# Side-chain swaps in an antibody Fv against a RelE/ParE family toxin

The target is a bacterial type II toxin-antitoxin system RelE/ParE family toxin: MSHRVYIRPEAEQDIEDAAAWYTQQRPGLGQAFLDEVVKSFEQIAEEPRLYPIVHRDTRRALINRFPFGVFYRIEPDFIVIVAVMHGSRDPQRWKQRT

Starting Fv, numbered sequentially along each chain: VH: QVQLVQSGAEVKKPGSSVKVSCKASGGSIRDFFISWVRQAPGQGLEWMGWIFLLVGDINYAQKFQGRVIITADESSNTAYMELNSLKSEDTAVYYCAKADIYTDDDGLLLILQAFDIWGQGTMVTVSS VL: DIVLTQTPLSLPVSLGDQASISCRSSQSLDENPFSNTLHWYLQKPGQSPKLLIYKVSKRASGVPDRFSGSGSGTDFTLKISRVEAEDLGVYFCSQVGSGYTITFGAGTKLELK

Co-folded model of the target and the binder:
């Protein structure tokens, strides 16, 4: 039932950049963001087909309390995190990774 | 137990290419990261890139982008590193190494680990 | 790009000495939950590197308890409580950084006085 989650290099960079930005805004905010990202990965692993397809086979789950989406696809044995992006970013930035 | 066995030493001329092989046994090359690391004589370790066949991802160190090609053949359980446009500065021992895939404490995340098994190394000498 | 600076580059010892090797990163490693991993390798003369310590402080299989790793942020240390002849060689620290890129320190040669 639960899938394992692989974070692609570009998605790992997305997460690191966002967390660093939040840390610069307020101490502890970057960690709060990272905690919510991990919770989103847990939710996706538990119910990978719950969240809507937004482009081809790529689905989007929204991160709680932060204006970011987790973009992922389902493989037979695992989940691939393709992007983690702010909702205001140009959709082409994650679509070109699909 | 996983083992990595590399192809033999090579002597090359400047401007040519070399392709080093890394054959795995005791496990499928699909199931772990294979990384290439080189060491010039008397020098330290320099990461070149890795391949992760399970997902189909490849990552190259910036210094080698455009000159290195890392591939793998699942049917022969062998990874390859090809370095093009060789120069004398490329004289080095070339290692392949596997990084474990492990989950975090909850079994959720596939996380790149340290390089726990290394090949024996392949000396590549570039001389005119 | 993260740079790892090892000190000293050469560490002459007598057998039985305590040894300490430093690795300093150009950026804090605390803020990367998916690649916040600093590792130590030992390369004996004529051999491939071997994993010694992973994830800062965890000993690899078969590594004696005289080896310990510690540190956080930018500063990391490998300690050997009583140096034995088999411990001689070059020690490298390594980290997995952004986008799963890998860097190594320049190495510390542990050698007899």
């Amino acid at each position: 039932m639960s899938h394992r989650v692989y974070i692609r290099p570009e998605a790992e960079q997305d997460i690191e950049d966002a967390a660093a930005w939040y840390t610069q805004q307020r101490p502890g905010l970057g960690q709060a963001f990272l905690d919510e990202v991990v919770k989103s990965f847990e939710q996706i692993a538990e119910e990978p087909r719950l969240y809507p397809i937004v482009h081809r086979d790529t689905r989007r789950a929204l991160i709680n309390r932060f204006p970011f989406g987790v973009f992922y696809r389902i493989e037979p044995d695992f989940i691939v995190i393709v992007a983690v992006m702010h909702g205001s970013r140009d959709p082409q930035r994650w679509k070109q990774r699909t | 137990q996983v083992q990595l066995v590399q192809s033999g030493a090579e002597v090359k001329k400047p401007g040519s290419s070399v392709k080093v092989s890394c054959k795995a046994s005791g496990g499928s090359i699909r199931d772990f990261f294979i990384s290439w690391v080189r060491q010039a004589p008397g020098q330290g370790l320099e990461w070149m890139g890795w391949i992760f066949l399970l997902v189909g991802d490849i990552n190259y160190a910036q210094k080698f982008q455009g000159r290195v090609i890392i591939t793998a053949d699942e049917s022969s359980n062998t990874a390859y590193m090809e370095l093009n446009s060789l120069k004398s500065e490329d004289t080095a021992v070339y290692y392949c190494a596997k990084a474990d895939i492990y989950t975090d404490d909850d079994g959720l995340l596939l996380i790149l680990q340290a390089f726990d098994i290394w090949g024996q190394g392949t000396m590549v000498t570039v001389s005119s | 790009d993260i740079v790892l600076t090892q000190t000293p580059l050469s560490l002459p010892v007598s057998l039985g000495d305590q040894a300490s090797i430093s690795c300093r990163s150009s950026q804090s490693l605390d803020e990367n939950p998916f690649s916040n991993t600093l590792h130590w390798y030992l390369q004996k003369p004529g051999q491939s590197p071997k994993l010694l310590i992973y994830k800062v402080s965890k000993r690899a299989s078969g590594v004696p308890d005289r080896f310990s790793g510690s540190g956080s942020g930018t500063d990391f240390t490998l300690k050997i409580s009583r140096v034995e002849a088999e411990d001689l060689g070059v020690y490298f620290c390594s980290q997995v950084g952004s986008g799963y890129t890998i860097t190594f320190g320049a190495g510390t040669k542990l050698e007899l006085k």

All structures and outcomes here are model predictions, untested by experiment.

Round 1. VH D57Y, D106Y and L110T together were predicted to impair binding severely. In CDR-H2, D57 had hydrogen-bonded to target Y6 and formed a salt bridge with R8. In CDR-H3, L110 had lain against the target's R4–Y6 strand, while D106 sat near the like-charged target E42. Losing the bridge and the leucine may have outweighed any relief from repulsion, but the variant could not be placed reliably.

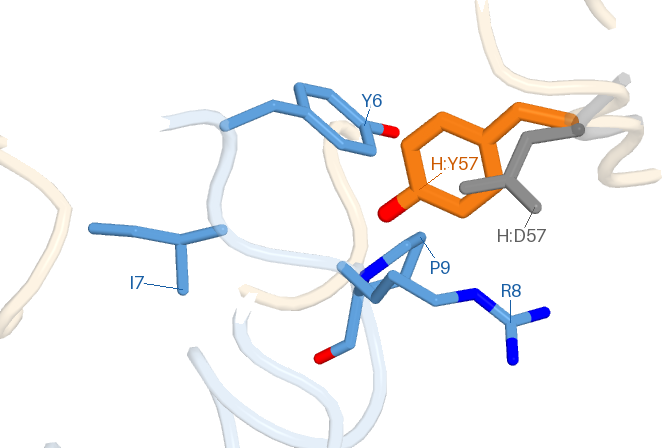
VH D57Y, overlaid on the earlier pose near target Y6, R8 and P9, with the old side chain gray, the new one orange and target residues blue. Each close-up shows one of several predicted models, with close polar atoms joined by dashes; the text counts only contacts that most of the models share.

Round 2. With VH L108G and VL Y100A, computed binding went down sharply. In CDR-H3, glycine kept the backbone hydrogen bond to target V5 but lost leucine's packing against V5, F41 and E42. In CDR-L3, alanine still touched target P9 but gave up tyrosine's packing and hydrogen bond at I7. Both swaps removed bulk, probably leaving nonpolar surface uncovered.

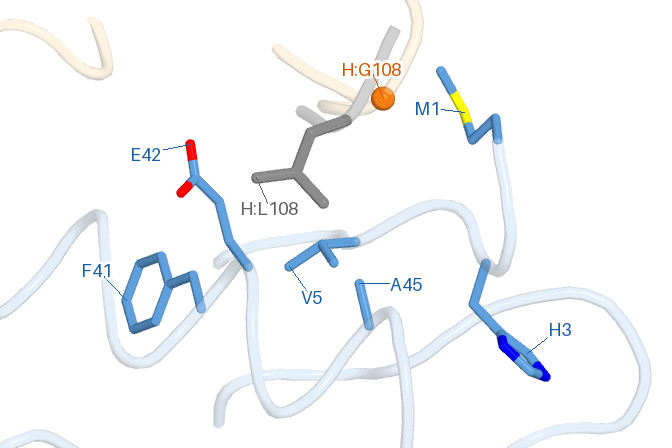
VH L108G near target V5, F41, E42 and A45.

Round 3. The variant with VH D57Q, VH L109F and VL Y100G was expected to be a weaker binder. Neutral glutamine hydrogen-bonded to target R8 but lost the salt bridge and the bond to Y6, and glycine only grazed target P9 and E12. In CDR-H3, F109 reached beyond target V5 to I7 and F41, apparently without making up for the losses.

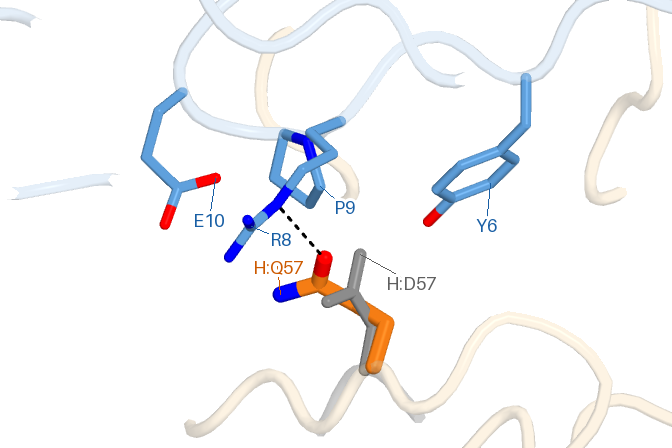
VH D57Q near target Y6, R8, P9 and E10.

Round 4. VL Y100N alone was predicted to destabilize the complex. The short amide only brushed target Y6 and E12, losing the ring's packing and its hydrogen bond to the I7 backbone. Hydrogen bonds from VL N32 to target E12 and VL S98 to Q13 also vanished, suggesting that tyrosine supported its neighbors in this setting.

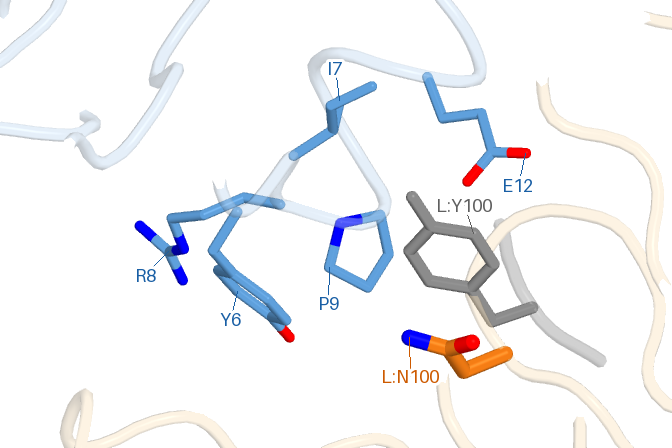
VL Y100N near target Y6, I7, P9 and E12.

Round 5. Pairing VL F34R with VL Y100W was computed to be unfavorable. F34, in CDR-L1, had nestled among target I7, I15, V38 and F41, whereas arginine scarcely reached V38. A charge probably suited this hydrophobic patch poorly. Tryptophan kept the bond to the target I7 backbone but packed only against P9.

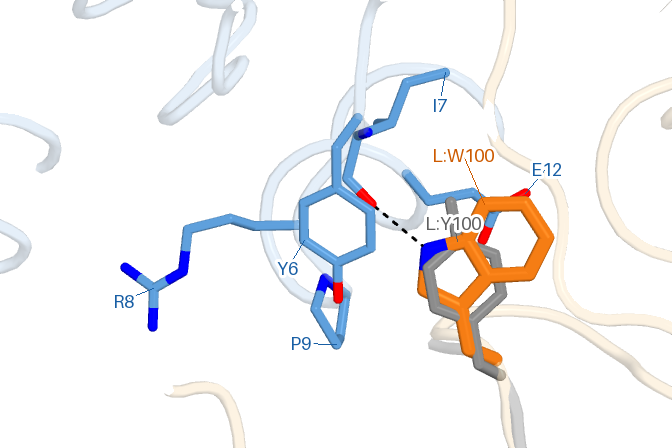
VL Y100W near target Y6, I7, P9 and E12.

Round 6. Computed binding fell steeply with VH D57I and L110G. Isoleucine could not reproduce aspartate's polar bonds to target Y6 and R8, and glycine had no side chain to lay along the target strand. As in round 1, changing both positions left no dependable pose, so their separate costs remained unknown.

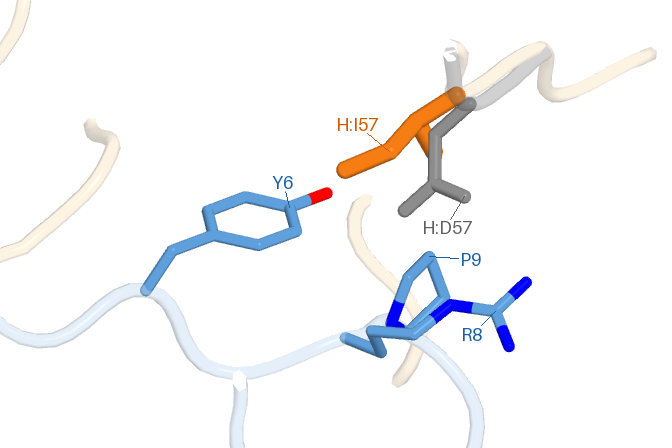
VH D57I, overlaid on the earlier pose near target Y6, R8 and P9.

Round 7. VH I101L, in CDR-H3, was predicted to improve binding. Isoleucine had made no lasting target contact, but leucine packed against target Y6, as VH F33 now did too. Hydrogen bonds appeared from VH T103 to target R4 and from VL S98 to E12. Moving the branch one carbon outward probably gave a better fit against the ring. This became the best design so far.

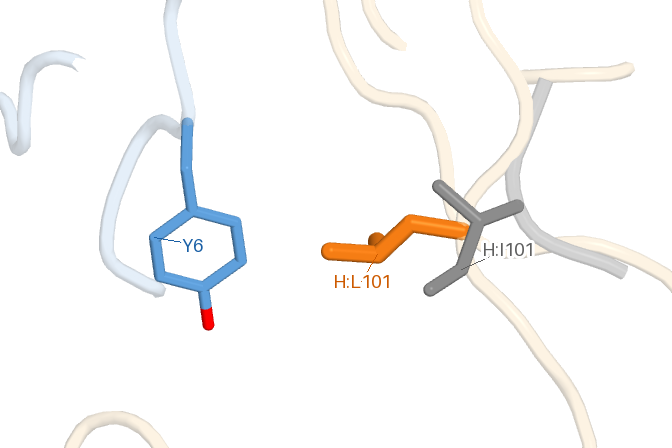
VH I101L beside target Y6.

Round 8. VL S98A left computed binding essentially unchanged. The CDR-L3 serine had hydrogen-bonded to target E12, Q13 and E16, which alanine merely skimmed. Such bonds may add little when water can replace them. The swap was not kept.

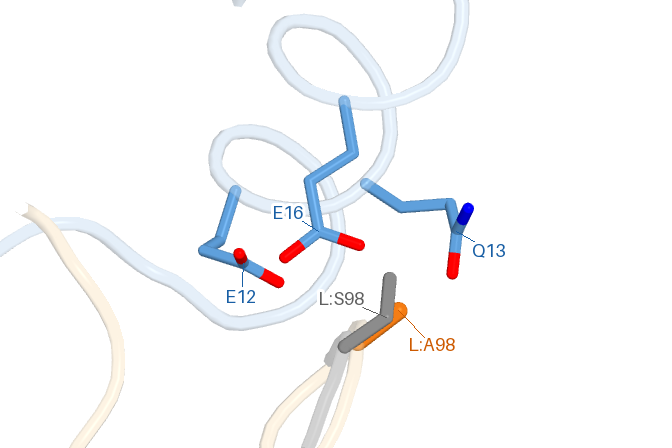
VL S98A near target E12, Q13 and E16.

Round 9. Together, VL N32Y, G99W and Y100E were predicted to impair binding. In CDR-L1, Y32 traded a hydrogen bond to target E16 for one to D35 and packing on Q31, L34 and V38. In CDR-L3, W99 covered target P9, E12 and Q13. E100, however, made no lasting contact, and an acid may have been unwelcome so near target E12.

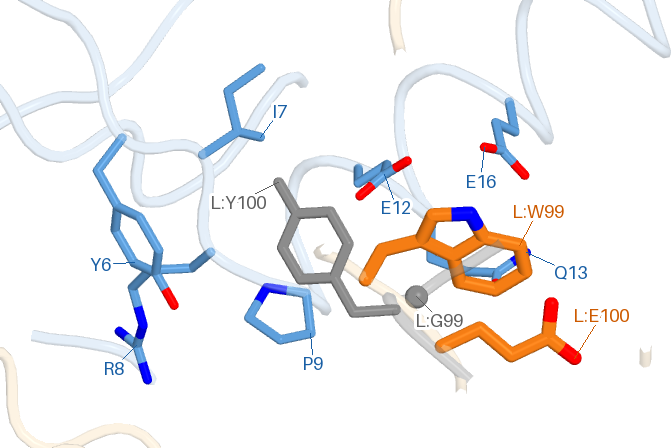
VL Y100E and G99W near target Y6–P9, E12, Q13 and E16.

Round 10. VH L108F with VL N32D and F34Y gave what was expected to be a much weaker binder. F108 kept leucine's contacts, but D32 lost the hydrogen bond to target E16, and Y34 left the hydrophobic patch. Repulsion between acids and the cost of burying a hydroxyl were plausible causes, though neither was isolated.

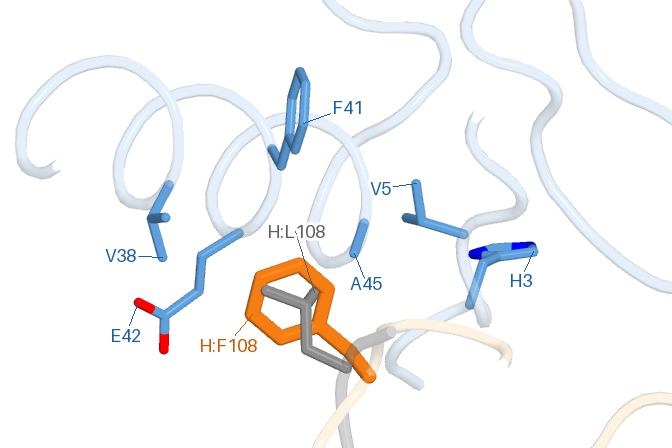
VH L108F near target V5, V38, F41 and E42.

Round 11. VH L54R with VL Y100W was computed to be roughly neutral. In CDR-H2, arginine preserved the packing on target F78 and added a salt bridge to D77 in the adjoining loop. Tryptophan kept the bond to the target I7 backbone but no longer packed on Y6 or I7. Gains and losses may have canceled, and neither swap was kept.

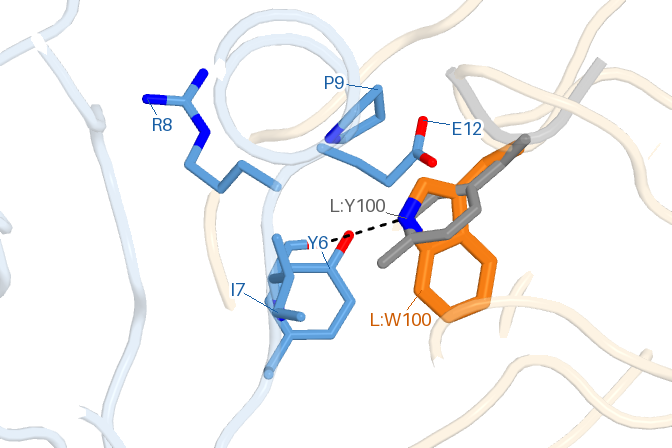
VL Y100W near target Y6, I7, P9 and E12.

Round 12. VH L54R with VL Y100N was predicted to stabilize the complex. R54 again bridged to target D77, and the VH V55 backbone gained a hydrogen bond to target R73. N100 hardly touched the target, so its contacts did not explain why it outdid tryptophan here. Given round 4, its effect apparently depended on the rest of the design. Both swaps joined the best design so far.

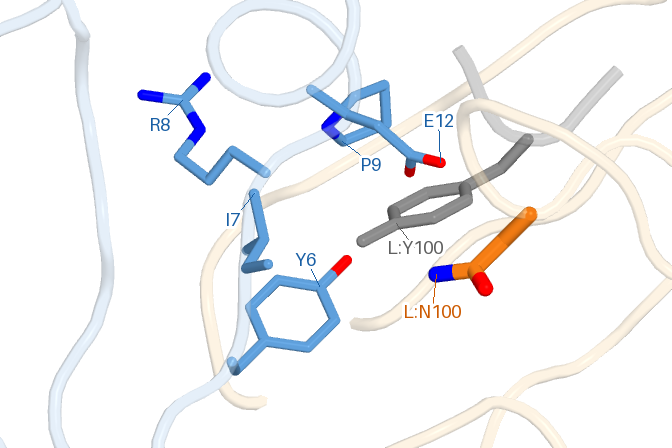
VL Y100N near target Y6, I7, P9 and E12.

Round 13. Computed binding went down with VH F33I, V55I and L108G. In CDR-H1, I33 lost touch with target Y6. In CDR-H2, I55 added packing on target R8 but lacked the backbone bond to R73. G108 gave up target F41, E42 and the backbone bond to V5, again suggesting that this position needed bulk.

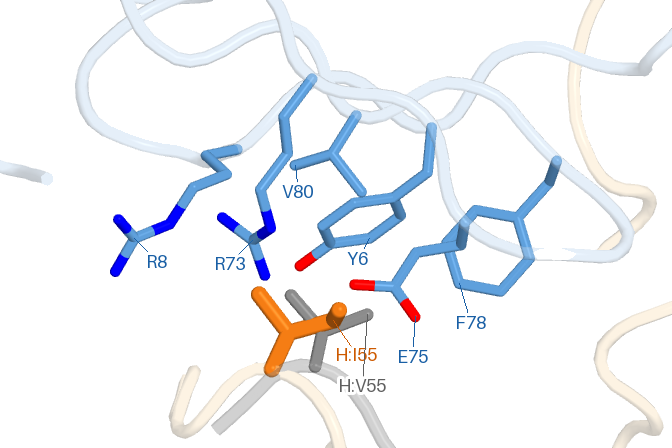
VH V55I near target Y6, R8, R73, F78 and V80.

Round 14. The combination of VH Q113G, VL L38F and VL G99R was computed to be favorable. Glycine 99 had offered only a backbone hydrogen bond to target E12. Arginine kept it, lay along the helix at P9, E12 and Q13, hydrogen-bonded to Q13 and formed a salt bridge with E16. The other swaps, in CDR-H3 and CDR-L1, made no steady target contact but could have acted indirectly. All three entered the best design so far.

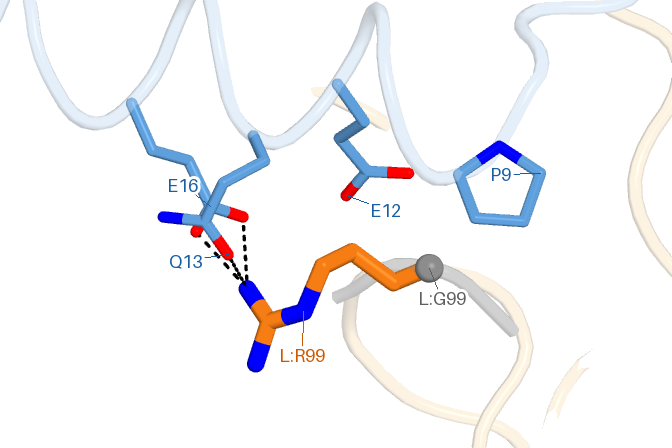
VL G99R near target P9, E12, Q13 and E16.

Round 15. VL R99L made no appreciable difference to computed binding. Leucine retained the packing and backbone bond but lost the hydrogen bond to target Q13 and the bridge to E16, while VL S98 regained a bond to E16. Covering the helix therefore seemed to matter more than charge. Arginine stayed.

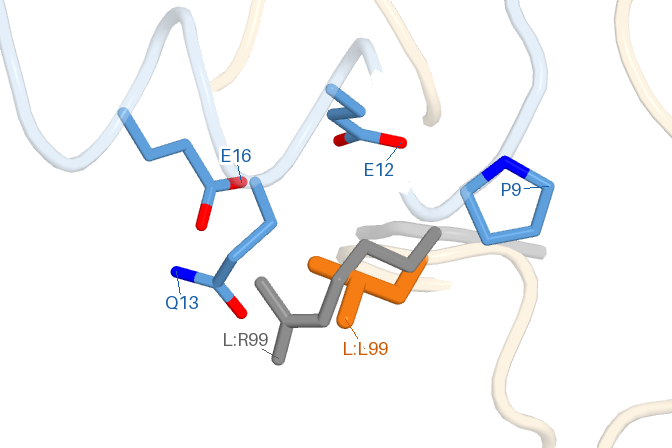
VL R99L near target P9, E12, Q13 and E16.

Round 16. VH L110F, VL F34M and VL S98E were predicted to destabilize the complex greatly. F110 preserved leucine's contacts with target R4, V5, Y6 and F78. M34 kept only target I15, losing I7, E12 and L34, and E98 placed a negative charge beside target E16. Lost packing and repulsion were the likelier causes.

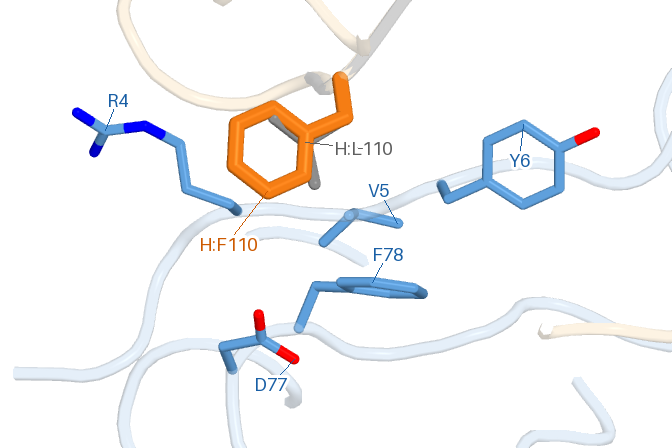
VH L110F near target R4, V5, Y6 and F78.

The best design overall came from round 14 and was expected to be a much stronger binder than the start. It carried VH L54R, I101L and Q113G, and VL L38F, G99R and Y100N: VH: QVQLVQSGAEVKKPGSSVKVSCKASGGSIRDFFISWVRQAPGQGLEWMGWIFLRVGDINYAQKFQGRVIITADESSNTAYMELNSLKSEDTAVYYCAKADLYTDDDGLLLILGAFDIWGQGTMVTVSS VL: DIVLTQTPLSLPVSLGDQASISCRSSQSLDENPFSNTFHWYLQKPGQSPKLLIYKVSKRASGVPDRFSGSGSGTDFTLKISRVEAEDLGVYFCSQVGSRNTITFGAGTKLELK

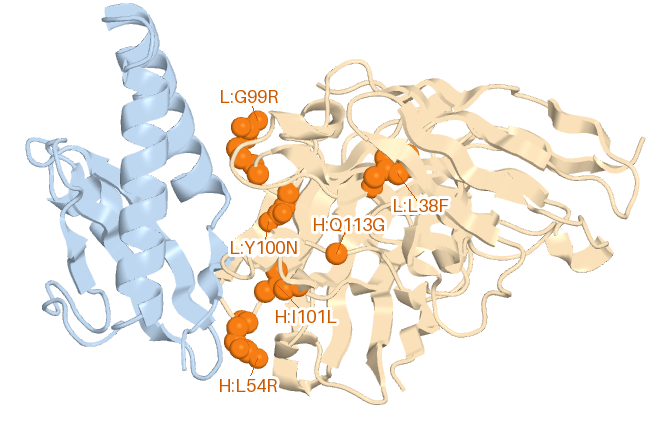
The final complex, with the target pale blue, the binder pale orange and side chains that differ from the start as orange spheres.

On this target, the predictions favor hydrophobic cover for the strand residues Y6 and F78, supplied by VH F33, F52, V55, L101 and L110. They also favor leucines at VH 108 and 110, whose backbones pair with target V5, with L108 reaching F41 and E42. Around this core, favored designs keep an aspartate at VH 57 facing target R8 and accommodate an arginine at VH 54 facing D77.

In VL, the predictions favor phenylalanine at 34, against target I7 and I15, and a substantial side chain at 99, where arginine and leucine served about equally. VL 98 tolerates serine or alanine, while the choice at VL 100 depends on context. They argue against glycine at VH 108 or 110, replacing VL F34, and adding acids near target E12 and E16, although these warnings all rest on swaps made in combination.